The target is a DsrE/DsrF-like family protein from Succinivibrionaceae.

Target sequence: MILIVISSSPVIDNLYEQGIETALNLADAEIDVSVLIEGEFLNCVEANPQCTGAKKLGQCKLYEVSVYSQSKVDLPFVKAIDTANLQQQASKIVVF

Starting binder sequence: MKKEIELELVTTPDGLEVYRSDDGNEYYYRVSKKKFARVILRLLKKGDILTFKSGDKNIDESGYEEIDDLEELLN

Predicted starting complex, target first:
Amino acid sequence: MILIVISSSPVIDNLYEQGIETALNLADAEIDVSVLIEGEFLNCVEANPQCTGAKKLGQCKLYEVSVYSQSKVDLPFVKAIDTANLQQQASKIVVF
Amino acid sequence: MKKEIELELVTTPDGLEVYRSDDGNEYYYRVSKKKFARVILRLLKKGDILTFKSGDKNIDESGYEEIDDLEELLN
């Protein structure tokens, strides 16, 4: 499983967008990929689940890409889990 | 042992440019968004961690030499 970590602030730059697009492109190629949100990206989604970053993240739902976080957010497709275990399961990690 | 790699990423109208902003590095790699995912998958070995930072979107690429293989940025 490839783990794409989205951690950059969605209000400062567009790096998170490239991370999400990368995950979608991998899923479209039938690669086992998951998304983990953390850091400033998670902070922004927690503060405003209707933000542009959260809307972009919702594209993972259409591609059936699992989305995880360390804390509960007001987005039903995001699963709160023990992220240390997820990171240990990843064969490769890419951080945006 | 896991390898941790840090690169800079710049979005352009027709794709992406990857830079390595360490001492004396004057190279960049240009790639389409779709090909970018495949290149990352091929480049990384099991256990590797690759971190992207946002690069300077106003960067003047004329001061850099374009390379045709992302692996060259890592050497």

All structures and binding outcomes here are computed predictions, and experiments might show something different.

## Candidate 1: I40W

Problem: The binder's helix residue I40 only grazes target T22 and V94. Classify the predicted effect of I40W on binding as increased, decreased or unchanged.

Solution: Decreased, so the starting design remains the reference. W40 merely brushes target T22 and F96. New contacts form elsewhere with target N14, L15 and Q18, but binder L9 and L16 lose their packing on Q18, and F36 loses target F96. The bulky ring probably disturbs its neighbors without packing well itself.

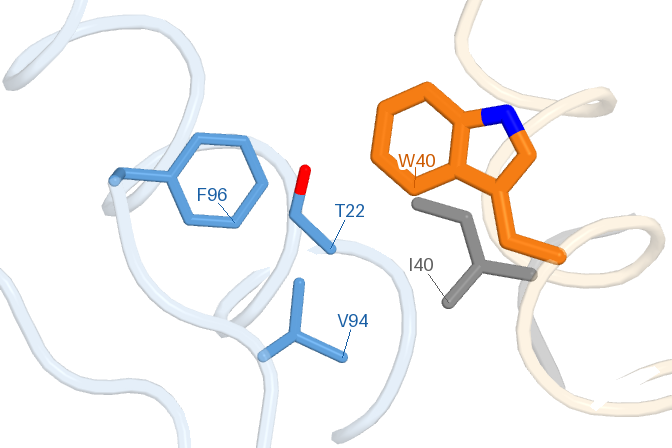
I40W near target T22, V94 and F96, with the old side chain gray, the new one orange and target residues blue. Throughout, dashed lines are the polar contacts of just the one model drawn; the text counts only contacts that most of the models share.

## Candidate 2: L50N

Problem: Binder L50 sits in a strand, makes backbone hydrogen bonds with target I93 and V95, and packs against V94. Report the expected binding outcome of L50N.

Solution: Likely much impaired relative to the reference. No reliable bound arrangement emerges. Asparagine is polar and favors strands less than leucine does, so it may undermine both the hydrophobic packing and the backbone pairing.

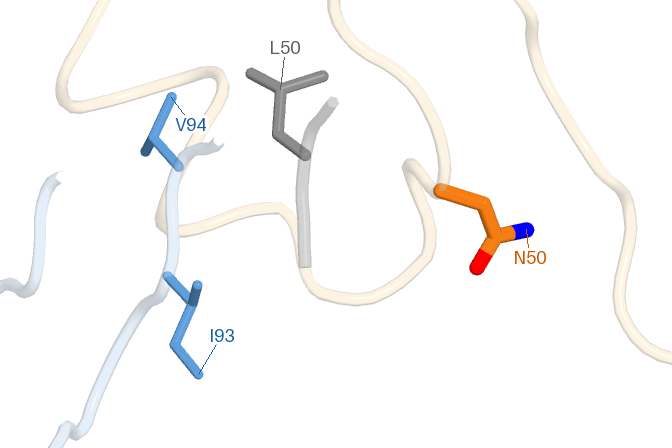
L50N laid onto the earlier design's pose, with target I93 and V94.

## Candidate 3: E65I

Problem: E65, in a binder loop, has no lasting contact with the target. Is E65I bad news for predicted binding?

Solution: No, good news: predicted binding rises, and this candidate becomes the reference. I65 also stays off the target. Elsewhere, binder K2 gains a hydrogen bond to the target's A90 backbone, and I40 and L44 pack on target V94. Binder L41 loses target I2 and K92, and G47 loses S91. The benefit appears indirect, and its cause is unclear.

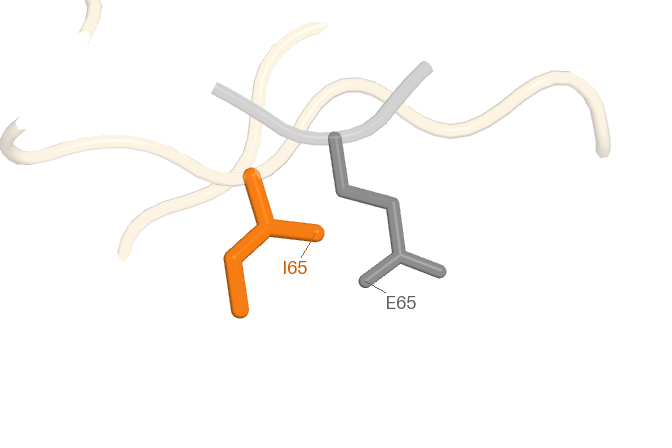
E65I, with no target residue close enough to draw.

## Candidate 4: L9M/L50M

Problem: Binder strand residue L9 rests against target L15 and Q18, while L50 pairs with target I93 and V95 and packs on V94. Does L9M/L50M improve predicted binding?

Solution: No; modelled binding is neither better nor worse, and the reference stays. Both methionines keep the leucines' contacts. Binder G47 gains a backbone hydrogen bond to target K92, while K2 loses its bond to target A90. Methionine, unlike asparagine, plausibly preserves the hydrophobic character that position 50 needs.

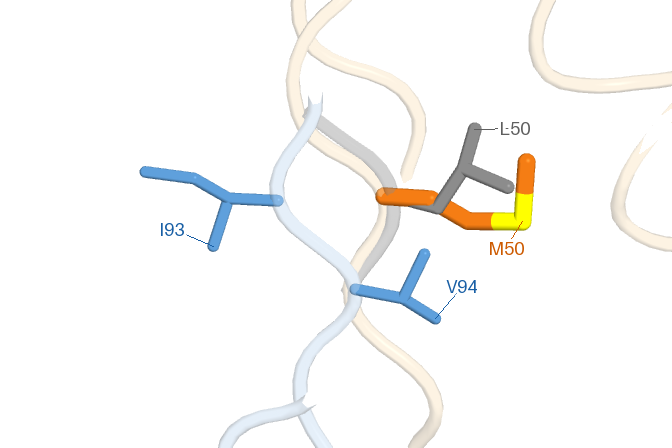
L50M beside target I93 and V94.

## Candidate 5: D22Y

Problem: D22 lies in a binder strand and makes no consistent target contact. Does D22Y confer better predicted recognition of the target?

Solution: Yes, predicted recognition improves, and the reference now carries D22Y/E65I. Y22 makes no consistent contact either, though binder F36 now packs on target Q18. Trading a charge for a strand-friendly aromatic may settle the binder's own fold, but the contacts do not establish that.

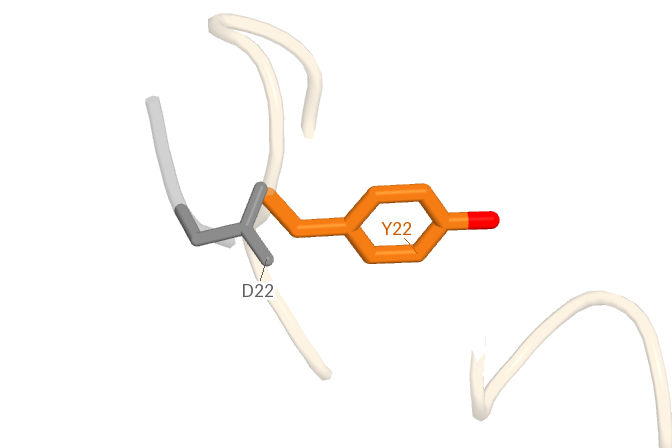
D22Y, with no target residue near enough to show.

## Candidate 6: S54P

Problem: Binder strand residue S54 lies against target D13. Classify the computed effect of S54P on binding.

Solution: Essentially unchanged, so it is not kept. P54 still touches target D13, while binder F36 leaves target Q18. Proline cannot donate a backbone hydrogen bond, but this position lies beyond the stretch that pairs with the target, which may explain the tolerance.

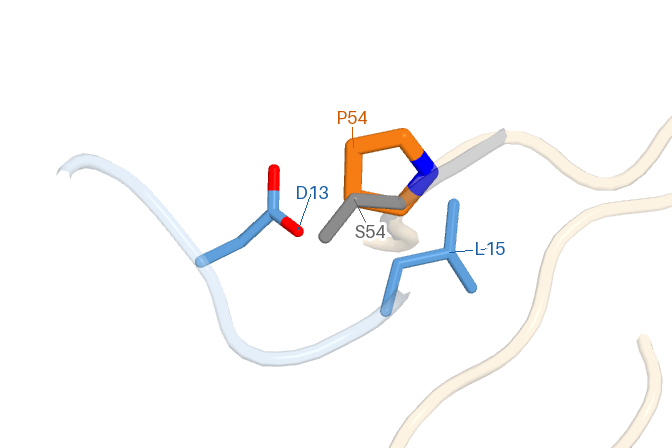
S54P beside target D13 and L15.

## Candidate 7: A37T

Problem: A37, on the binder's helix, lightly touches target T22, N25 and L26. Report the expected binding outcome of A37T.

Solution: Likely comparable to the reference, which stands. T37 hydrogen-bonds to target N25 and packs on N25 and L26, while binder L44 loses target I2. The new bond may do little more than replace bonds to water.

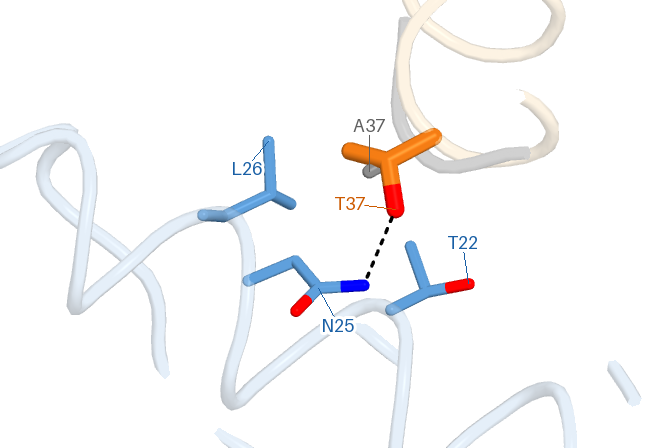
A37T facing target T22, N25 and L26.

## Candidate 8: L16H

Problem: Binder L16, in a strand, packs against target Q18. Does L16H spell trouble for predicted binding?

Solution: Yes, predicted binding suffers, and the replacement is dropped. H16 finds no stable contact, and binder F36 also leaves target Q18. Leucine probably covers the nonpolar part of that glutamine better than a polar ring can.

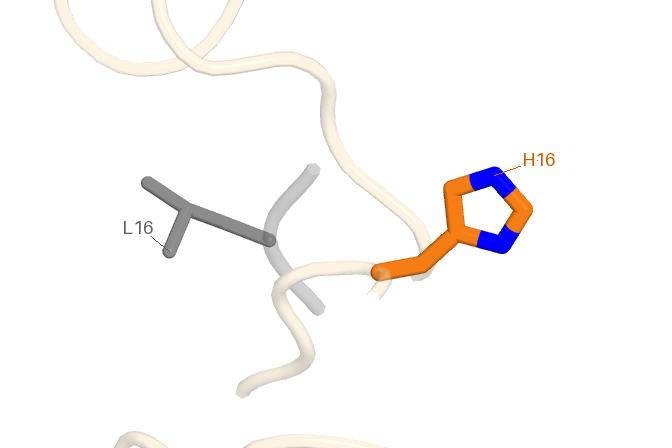
L16H with the old binder laid onto the new pose, and no target residue close enough to draw.

## Candidate 9: F36T/L44V

Problem: On the binder's helix, F36 packs on target Q18 and F96. L44 packs on target I2, K92 and V94 and has a backbone hydrogen bond to K92. Does F36T/L44V represent an improvement in predicted binding?

Solution: No, a large predicted regression, with no dependable placement on the target. Both new side chains are smaller and beta-branched, which could leave gaps and weaken the helix. Their individual effects cannot be separated.

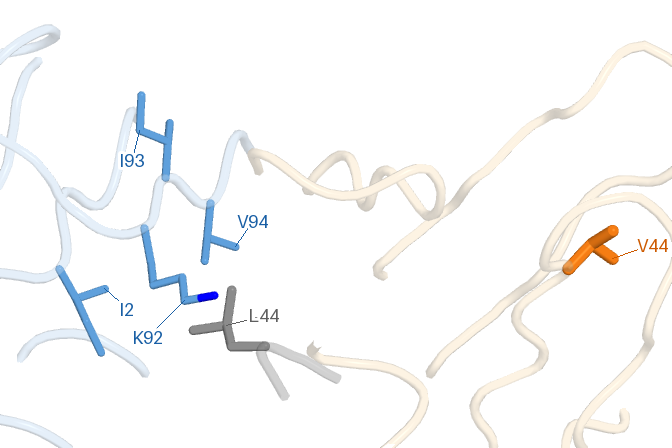
L44V laid onto the earlier design's pose, with target I2, K92, I93 and V94.

## Candidate 10: F52Y

Problem: Binder strand residue F52 packs on target V94 and F96, and its backbone pairs with V95. Does F52Y improve modelled recognition?

Solution: No, modelled recognition worsens sharply. The binder shifts, and Y52 retains only target V94. Binder I49 and T51 lose their packing on target I93 and V95, and T11 loses its hydrogen bond to target N14. The added hydroxyl probably finds no room or partner in this hydrophobic patch.

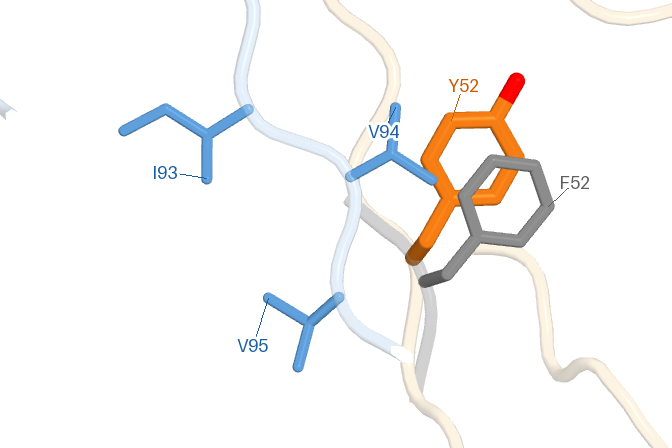
F52Y with the old binder laid onto the new pose, beside target I93, V94 and V95.

## Candidate 11: A37I

Problem: Binder A37 only skims target T22, N25 and L26. Is predicted binding increased, decreased or unchanged by A37I?

Solution: About unchanged, so alanine stays. I37 packs on target N25 and L26, while binder F36 loses target Q18. There seems to be room for a larger hydrophobic group, but little reward for it.

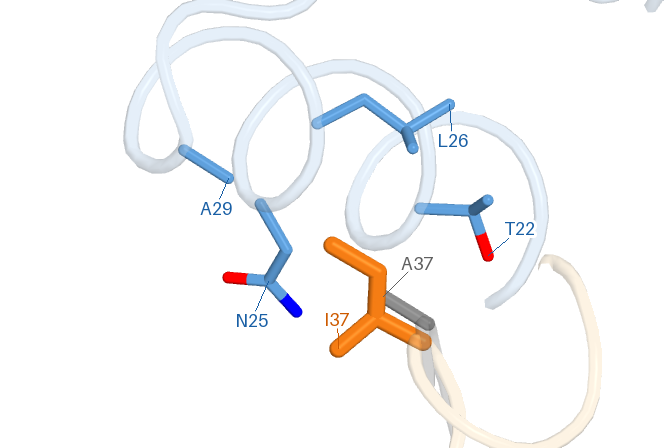
A37I near target T22, N25, L26 and A29.

## Candidate 12: I40V

Problem: In the reference, binder I40 packs on target T22 and V94. Report the expected binding outcome of I40V.

Solution: Likely comparable, and the reference holds. V40 keeps both contacts, although binder F36 loses target Q18. Set beside the tryptophan result, this suggests a space suited to compact aliphatic side chains.

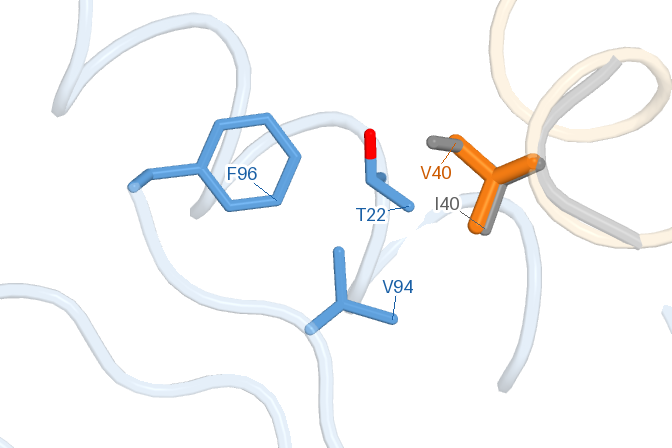
I40V near target T22, V94 and F96.

## Candidate 13: L9M/S54P

Problem: Binder L9 contacts target L15 and Q18, and S54 contacts target D13. Is L9M/S54P bad news for predicted binding?

Solution: No, the prediction is neutral, and neither replacement is kept. M9 preserves leucine's contacts, P54 touches target D13 and L15, and binder F36 loses target Q18. Both positions seem to accept substitutes that maintain their packing.

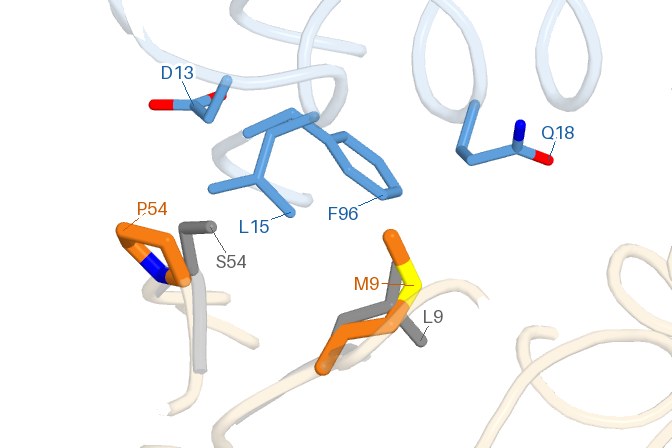
L9M/S54P with target D13, L15, Q18 and F96.

## Candidate 14: A37K

Problem: Binder A37 sits just within reach of target T22, N25 and L26. Does A37K improve computed binding?

Solution: No; computed binding is about level, and the reference stays. K37 packs on target N25, while binder F36 and I40 lose target Q18 and T22, respectively. Tolerance of threonine, isoleucine and lysine suggests a partly exposed site.

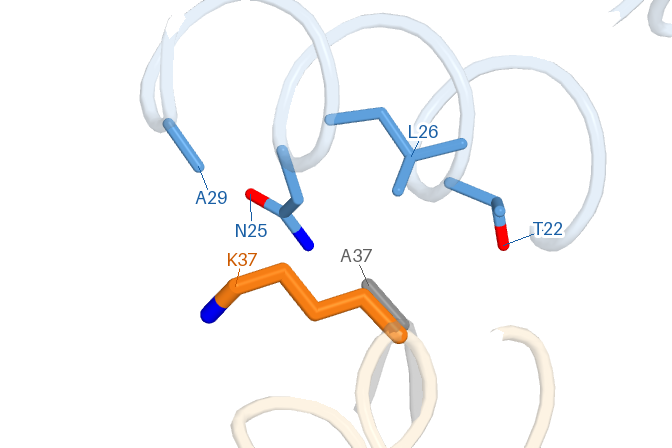
A37K near target T22, N25, L26 and A29.

## Candidate 15: S54T

Problem: Binder S54 rests on target D13. Does S54T confer improved recognition in the prediction?

Solution: No; predicted recognition is largely unaffected, so serine stays. T54 keeps the packing and adds a hydrogen bond to target D13, while binder F36 loses target Q18. Competition from water may limit what this bond is worth.

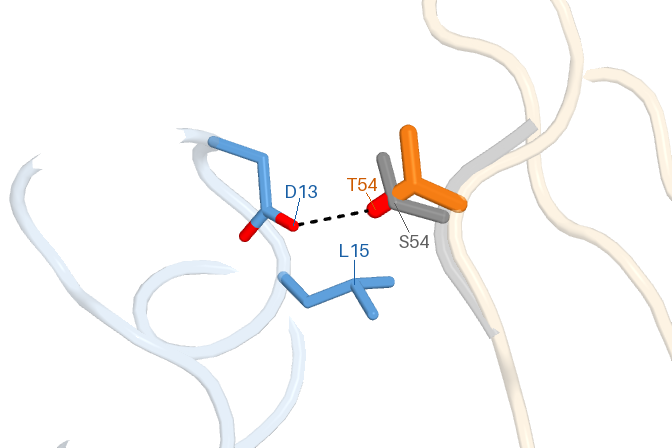
S54T beside target D13 and L15.

## Candidate 16: K2R/K53R

Problem: Binder loop residue K2 grazes target A90, and strand residue K53 grazes target L15. Classify the predicted effect of K2R/K53R on binding.

Solution: Increased, and both replacements join the reference. R2 hydrogen-bonds to the backbone of target Q87 and A90, while R53 still only grazes L15. Arginine's broad, donor-rich tip suits backbone carbonyls, making R2 a plausible contributor, but neither replacement is tested alone. Binder F36 loses target Q18, so that contact appears dispensable.

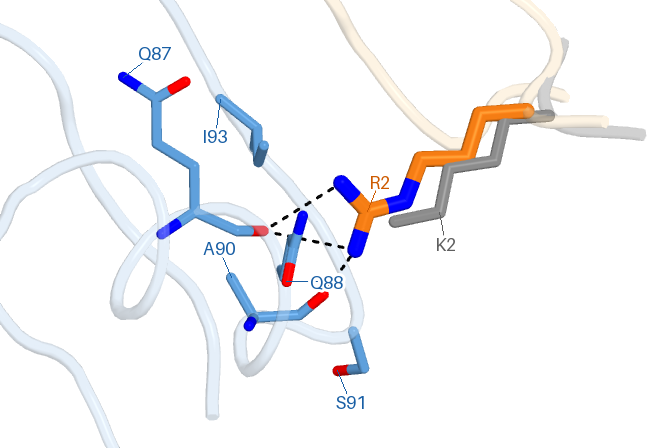
K2R near target Q87, Q88, A90, S91 and I93.

## Candidate 17: L16Q

Problem: Binder L16 still packs on target Q18. Report the expected binding outcome of L16Q.

Solution: Likely severely impaired, and the reference stands. Q16 holds no lasting target contact, and binder F36 returning to target Q18 does not compensate. As with histidine, a polar group seems a poor substitute for leucine's packing.

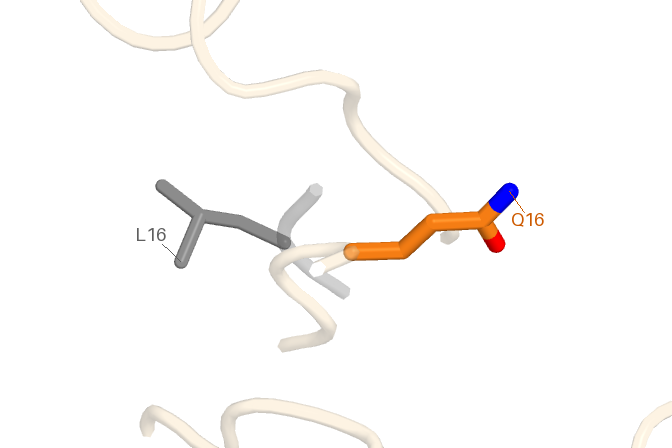
L16Q with the old binder laid onto the new pose, and no target residue near enough to show.

## Candidate 18: L16S

Problem: Binder L16 lies against target Q18. Is L16S bad news for modelled binding?

Solution: Yes, modelled binding suffers, so leucine stays. S16 has no stable target contact, and binder T11 loses its hydrogen bond to target N14. Polar replacements of different sizes all lose the Q18 contact, which points to a need for nonpolar surface. The contacts do not explain why glutamine fares worst.

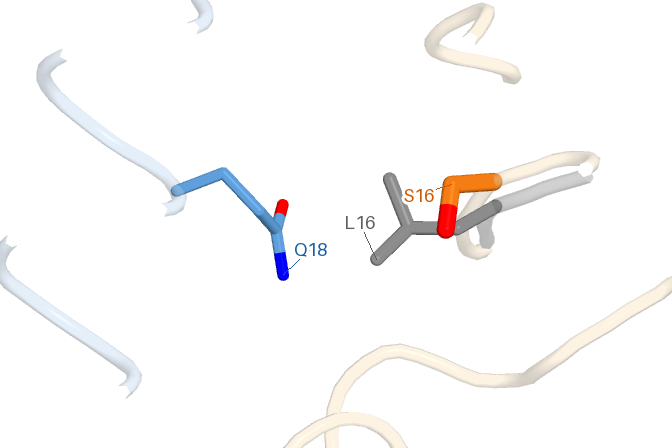
L16S near target Q18.

## What the predictions favor

The best design carries K2R/D22Y/K53R/E65I. Its predicted binding is far better than the starting design's, and its interface is modelled with confidence.

Final binder sequence: MRKEIELELVTTPDGLEVYRSYDGNEYYYRVSKKKFARVILRLLKKGDILTFRSGDKNIDESGYIEIDDLEELLN

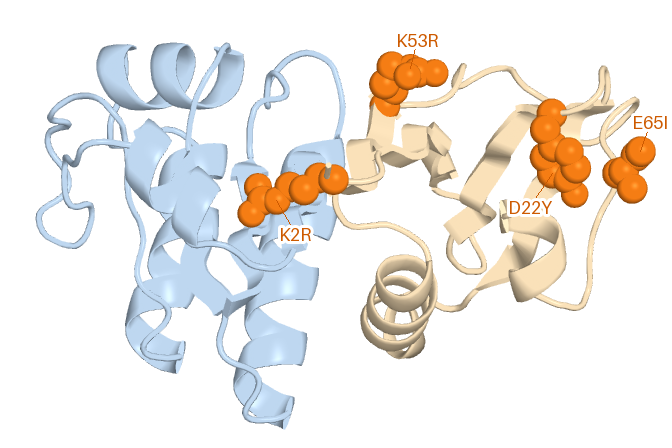
The whole final complex, with the target pale blue, the binder pale orange and side chains that differ from the start as orange spheres.

The predictions favor a binder strand that pairs with the target's backbone at I93 and V95, through binder D48, L50 and F52. D48 also forms a salt bridge with target K92. Position 50 suits leucine or methionine against target V94, and position 52 suits phenylalanine against V94 and F96.

The binder's helix supplies further hydrophobic cover: F36 on target F96, isoleucine or valine at 40 on T22 and V94, L41 on L26 and I31, and L44 on I2, K92 and V94. Around target L15 and Q18, the predictions favor leucine or methionine at binder position 9 and leucine at 16.

Binder positions 37 and 54 are permissive, and added hydrogen bonds there bring no predicted gain. Arginines at 2 and 53 are favored as a pair, while Y22 and I65 appear to help from outside the interface. The changes to avoid are polar residues at 16, asparagine at 50, tyrosine at 52, tryptophan at 40, and shrinking F36 and L44 together.